# Side-chain requirements at a nanobody interface with a ferritin/DPS domain

The target was a ferritin/DPS domain-containing protein from unclassified Candidatus Gracilibacteria: MQTLNRLNHIIADMTVLAQKTRLCHWNVEGPGFLDYHEFFGELYDFFSDEVDEFAERIRALNAYPVATYAKMLEISHFKEEETIPSSKMVAVLLEDIETMANEIRSWIPDEDDAITQDMYIGLVTTLDKKVWMLRAMTKPGVQ

The starting binder was a 113-residue nanobody: DVQLQASGGGSVQAGGSLRLSCVASQNISNLYSMGWYRQVPGSQRERVALINERRTDYAGSVEGRFTISRDNAKNSIYLQMNNLKPEDSAVYYCRALSLEEYWGQGTQVTVSS

The site comprised a target helix bearing Leu4, Asn5, Asn8 and His9, a second helix ending in Glu74 and Ile75, and the following loop from Ser76 to Lys79. The binder's CDR1 and CDR3 lay across the helices, while CDR2 followed the second helix into the loop. Residues are numbered sequentially along each chain, without an antibody numbering scheme.

All structures and binding outcomes described here were computed, and none was measured. Each variant was built on, and compared with, the best design so far, termed the reference.

## CDR1 and its neighbours across the helices

Variant 1 combined Tyr32Gln, Thr56Phe and Arg95Lys. Tyr32 had hydrogen-bonded to target Asn5 and Asn8 and rested against His9 and Ile75; Thr56 had grazed target Lys79, and Arg95 had formed a salt bridge with target Glu74. The change was predicted to be affinity-neutral. Gln32 still met target Asn5 and Ile75, and Lys95 kept the salt bridge. New contacts, from binder Ser98 to target Asn5 and binder Glu101 to target Lys71, may have offset the lost ring.

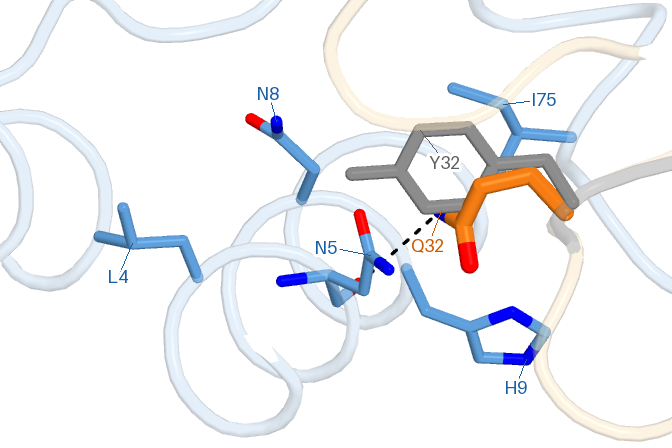
Tyr32Gln beside target Asn5, Asn8, His9 and Ile75, with the old side chain gray, the new one orange and target residues blue. In every panel, a dashed line is a polar contact in that particular model; the text goes by what most predictions agree on, which may be fewer bonds.

Variant 2 carried Tyr32Ser, Arg55Thr and Leu97Tyr. Arg55 had hydrogen-bonded to the target backbone at Leu73 and Ser76, and Leu97 had lain against target Glu74 and Ile75. The replacements appeared to have no effect on modelled binding. Ser32 retained a hydrogen bond to target Asn5, Thr55 leaned on target His77 and Lys79, and Tyr97 met target Lys71 and Ile75. Gains and losses plausibly cancelled.

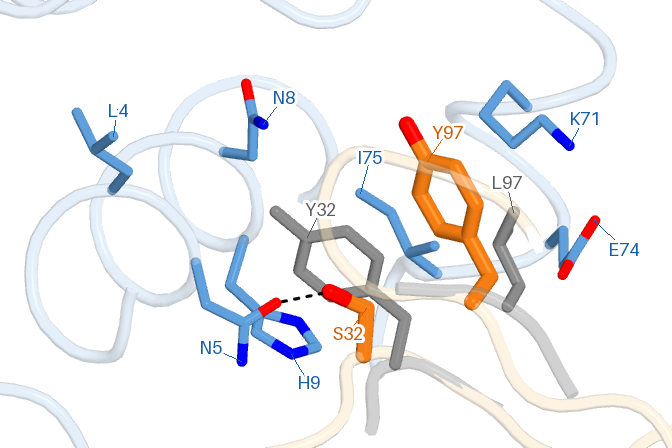
Tyr32Ser and Leu97Tyr near target Asn5, Lys71, Glu74 and Ile75.

In variant 3, Tyr32Gly and Leu97Pro replaced side chains that had both touched target Ile75. Placed in the reference, they shifted predicted binding very unfavorably. No reliable arrangement of the complex emerged. Glycine probably left a gap, and proline may have distorted CDR3.

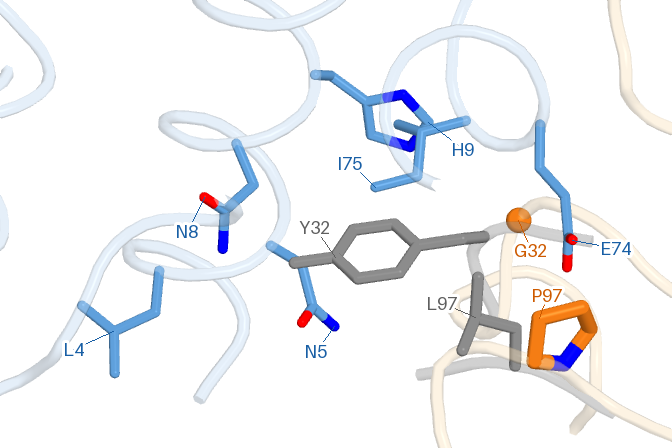
Tyr32Gly and Leu97Pro laid onto the reference pose, near target Asn5, Glu74 and Ile75.

Variant 4 joined Tyr32Gly to Leu50Tyr and Asn52Tyr. Leu50 had rested on target Glu74, and Asn52 had hydrogen-bonded to the target backbone at Glu74 and Ser76. The combination was a setback for computed binding. The binder could not be placed with confidence, perhaps because it lacked both the packing at position 32 and the compact amide at 52.

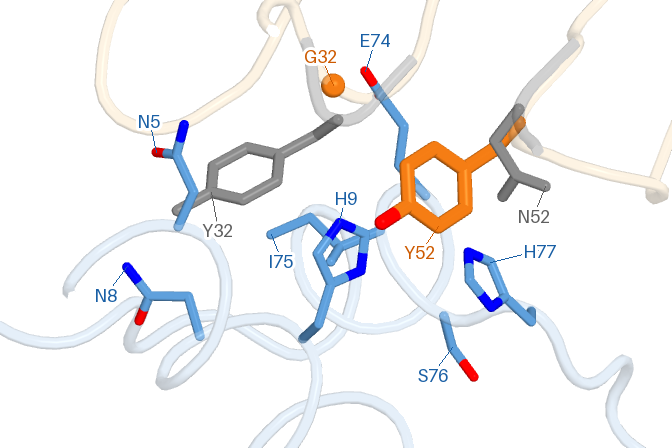
Asn52Tyr and Tyr32Gly laid onto the reference pose, near target Asn5, Glu74 and Ser76.

Variant 5 introduced Asn30Leu and Asp57Tyr, where the old residues had only brushed target Asn5 and Lys79, respectively. The pair seemed not to matter for predicted binding. Leu30 hydrogen-bonded to target Asn5 through its backbone, and Tyr57 found no lasting partner, suggesting that both side chains were peripheral.

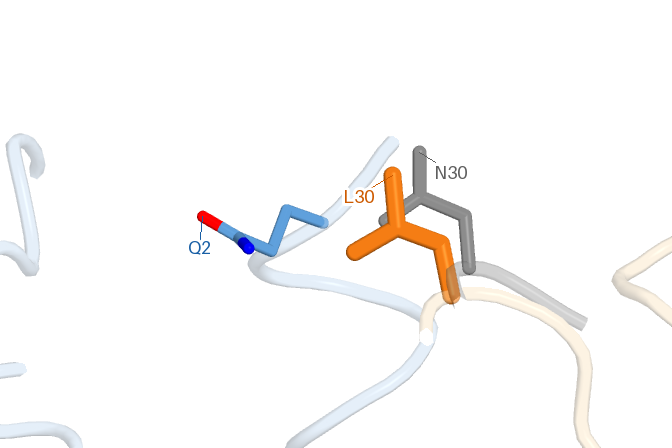
Asn30Leu beside target Gln2.

Variant 6 paired Asp57Tyr with Tyr32Val, replacing the ring that had spanned both target helices. This binder greatly underperformed the reference in the predictions, and its placement was uncertain. Because Asp57Tyr had been tolerated in variant 5, valine was the likelier cause; its branching close to the backbone may have fitted poorly.

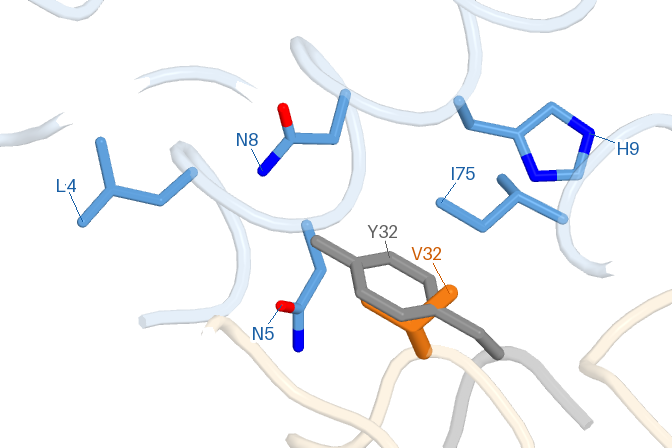
Tyr32Val near target Asn5, Asn8, His9 and Ile75.

Variant 7 combined Tyr32Arg with Ser33Leu, at a serine that had hydrogen-bonded to target Glu74. The change was predicted to be strongly affinity-reducing. No dependable contacts could be assigned, but leucine cannot reproduce a hydroxyl's hydrogen bond, and arginine may have been ill-suited to the partly nonpolar surface around target Ile75.

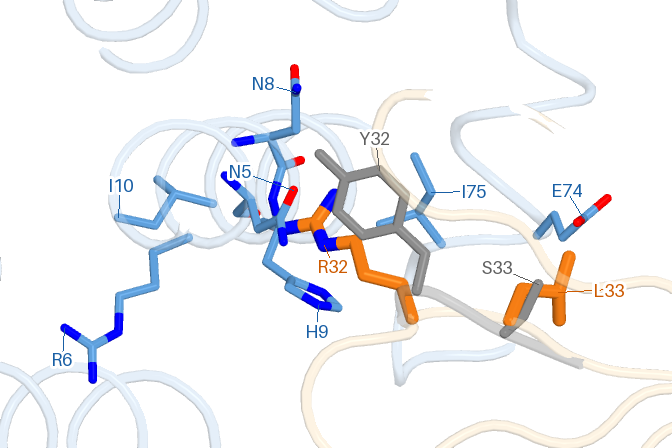
Tyr32Arg and Ser33Leu laid onto the reference pose, near target Asn5, His9 and Glu74.

## CDR2 beside target Glu74

Variant 8, still built on the starting design, carried Leu50Tyr and Asp57Asn. Leu50 had contacted target Glu74, whereas Asp57 had scarcely reached target Lys79. The pair appeared to improve modelled binding, and this variant became the reference. Tyr50 lay against target Glu74, Asn57 made no persistent contact, and binder Arg55 gained packing against target Phe78. A broad ring may have covered the glutamate better, although the replacements were not tested separately.

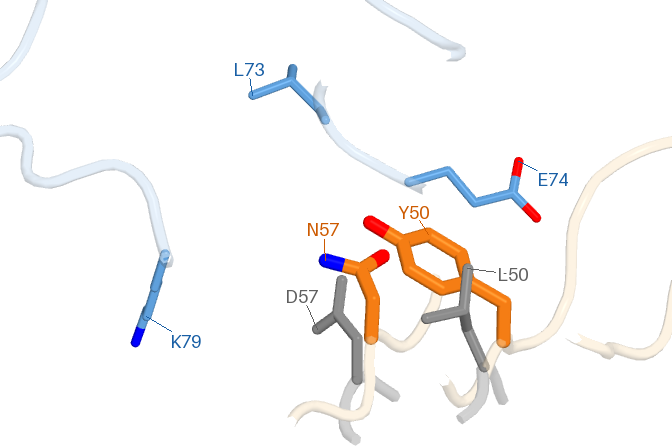
Leu50Tyr and Asp57Asn near target Leu73, Glu74 and Lys79.

## CDR3 and the adjoining loops

Variant 9 introduced Tyr32Leu, Tyr50Trp and Leu99Phe. The outgoing Tyr32 had hydrogen-bonded to target Asn5 and Asn8, Tyr50 had covered target Glu74, and Leu99 had touched only target Leu4. Together the replacements shifted predicted binding favorably, and all were carried forward. Phe99 reached target Met1, Leu4, Asn8, Ile58, Ala63 and Tyr64, while its backbone hydrogen-bonded to target Asn5. Trp50 extended to target Leu73, and Leu32 packed against target Asn5 and Ile75. Greater burial of nonpolar surface probably outweighed the loss of Tyr32's hydrogen bonds.

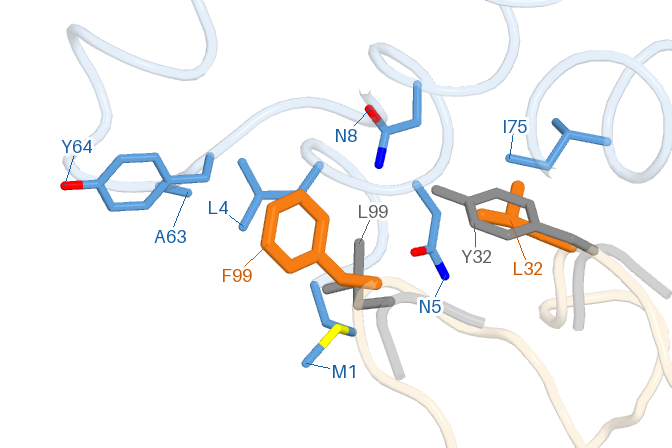
Leu99Phe and Tyr32Leu among target Leu4, Asn5, Ala63, Tyr64 and Ile75.

Variant 10 carried Leu97Asp and Tyr102Ile. Leu97 had sat against target Ile75, while Tyr102 had merely skimmed target Met1. The pair was a large setback for computed binding and yielded no trustworthy complex. The likeliest explanation was the cost of placing a carboxylate against a hydrophobic side chain.

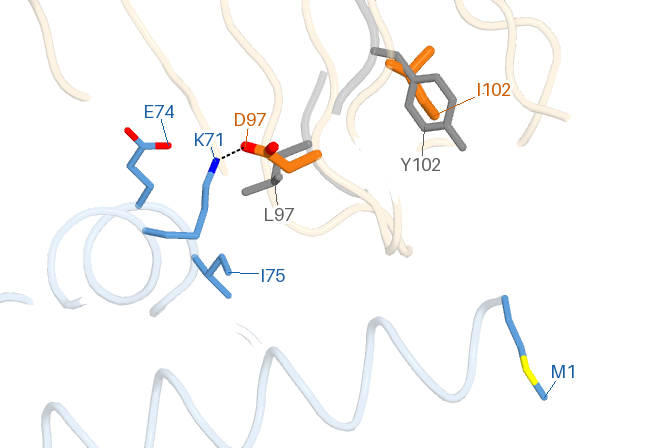
Leu97Asp and Tyr102Ile near target Met1, Lys71, Glu74 and Ile75.

Variant 11 combined Trp50Phe, Leu97Tyr and Phe99Leu. On the target, the old residues had respectively covered Leu73 and Glu74, Ile75, and the patch around Leu4 and Ile58. The set seemed to hurt predicted binding. Phe50 lost target Leu73 and Leu99 retained only target Leu4, while Tyr97 met target Lys71 and Ile75. Since Tyr97 had been tolerated in variant 2, the smaller residues at 50 and 99 were the more plausible causes.

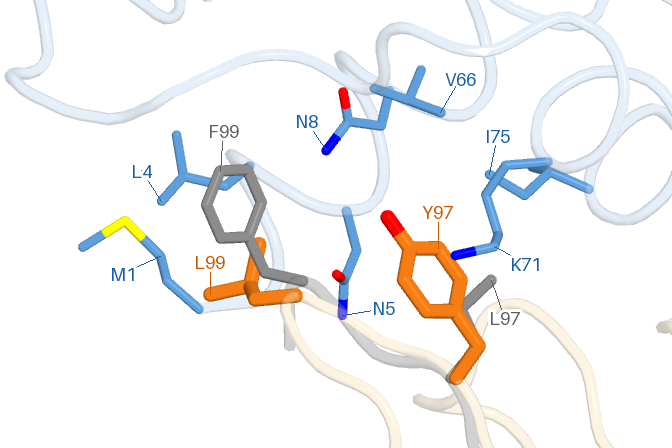
Phe99Leu and Leu97Tyr near target Leu4, Asn8, Lys71 and Ile75.

Variant 12 introduced Leu32Phe, Asn52Trp and Leu97Val. Both leucines had contacted target Ile75, and Asn52 had hydrogen-bonded to the target backbone from Glu74 to Ser76. In modelled binding, this variant fell far short of the reference. Its geometry was too uncertain to explain the result, though tryptophan would be unlikely to preserve the amide's close fit to the backbone.

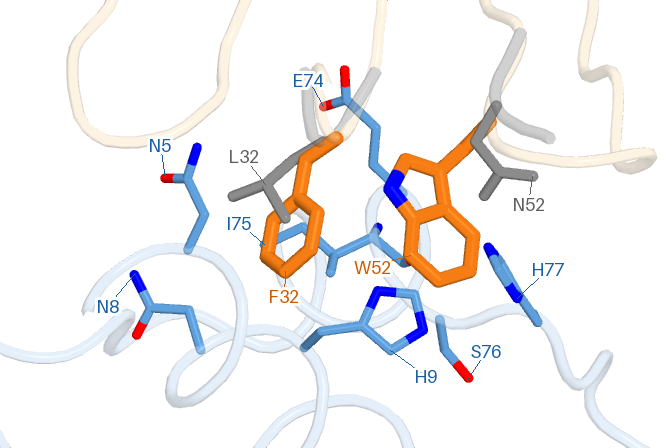
Asn52Trp and Leu32Phe laid onto the reference pose, near target Asn5, Ile75 and Ser76.

## Around binder position 98 and target Asn5

Variant 13 carried Leu97Gln and Ser98Arg. Leu97 had rested on target Ile75, and Ser98 had hydrogen-bonded to target Asn5. The change was predicted to be sharply affinity-reducing, with no well-defined binding mode. Polarity at 97, bulk at 98, or both may have been responsible.

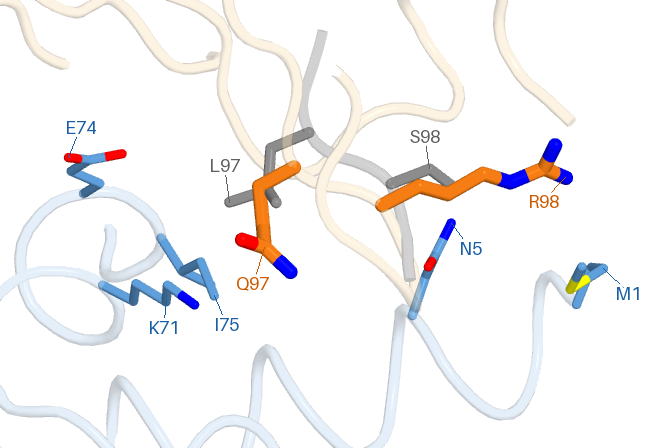
Leu97Gln and Ser98Arg near target Met1, Asn5 and Ile75.

Variant 14 combined Asn52Val, Ser98His and Phe99Leu. On the target, the old residues had respectively engaged the backbone around Ile75, Asn5, and the patch around Leu4. The replacements appeared to impair computed binding severely. The binder shifted: Val52 touched target Ile75 without hydrogen bonding, and His98 and Leu99 made only glancing contacts. Binder Arg55 exchanged its bond to the target backbone at Leu73 for one at Ile75. Weakening CDR2 and CDR3 together probably loosened the original fit.

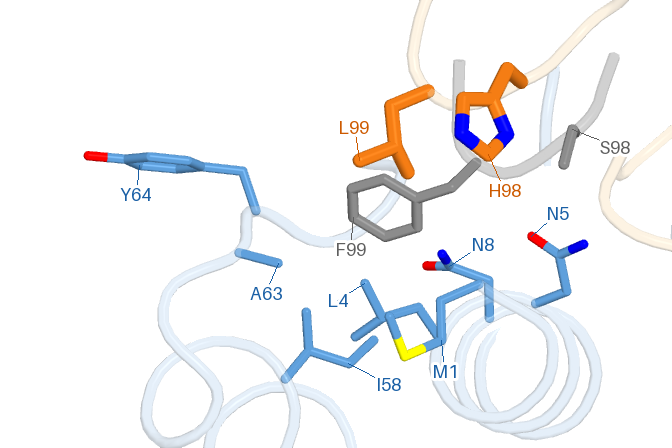
Phe99Leu and Ser98His near target Met1, Leu4, Asn5 and Tyr64.

Variant 15 introduced Asn30Gly and Ser98Gly. Both old residues had hydrogen-bonded to target Asn5, Asn30 through its backbone. The pair shifted predicted binding favorably and was retained. Gly30 kept the backbone bond, Gly98 only grazed target Asn5, and binder Leu32 gained contact with target His9. These contacts did not fully explain the gain, though glycine may have let the loops settle closer.

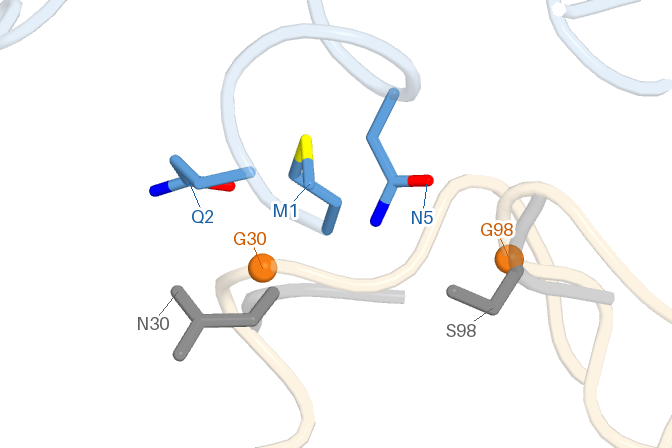
Asn30Gly and Ser98Gly beside target Met1, Gln2 and Asn5.

## The interface as a whole

Variant 15 was the best design overall and was predicted to bind far better than the start, from which it differed by Asn30Gly, Tyr32Leu, Leu50Trp, Asp57Asn, Ser98Gly and Leu99Phe.

Its sequence was: DVQLQASGGGSVQAGGSLRLSCVASQNISGLLSMGWYRQVPGSQRERVAWINERRTNYAGSVEGRFTISRDNAKNSIYLQMNNLKPEDSAVYYCRALGFEEYWGQGTQVTVSS

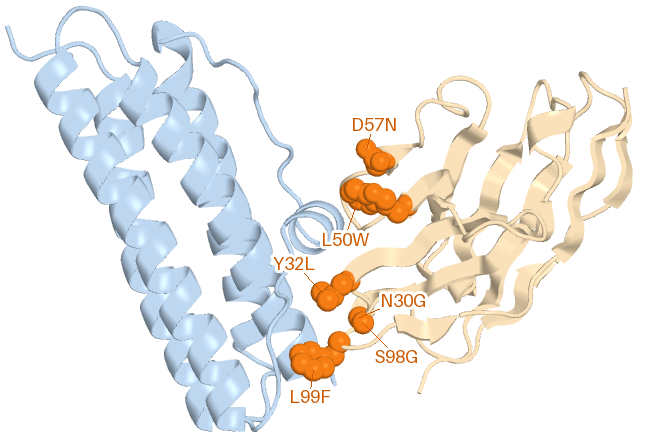
The final complex, with the target pale blue, the binder pale orange and side chains that differ from the start as orange spheres.

Because replacements always came in groups, preferences at single positions remained inferences. The predictions favored large aromatic side chains at binder positions 99 and 50: phenylalanine against target Leu4, Ile58 and Ala63, and tryptophan over target Leu73 and Glu74. They also favored leucines at 32 and 97 around target Ile75, and glycines at 30 and 98 near target Asn5.

The favored designs kept a polar core alongside this packing. In the final model, binder Ser33 hydrogen-bonded to target Glu74, binder Arg95 and framework Arg47 formed salt bridges with it, and binder Asn52 and Arg55 held the target backbone where the helix became a loop.

The predictions disfavored combinations that replaced binder Asn52 or Ser33, shrank Phe99, or put a bulky residue at 98. The same held for those with glycine, valine, arginine or phenylalanine at 32, or with proline, aspartate, glutamine or valine at 97.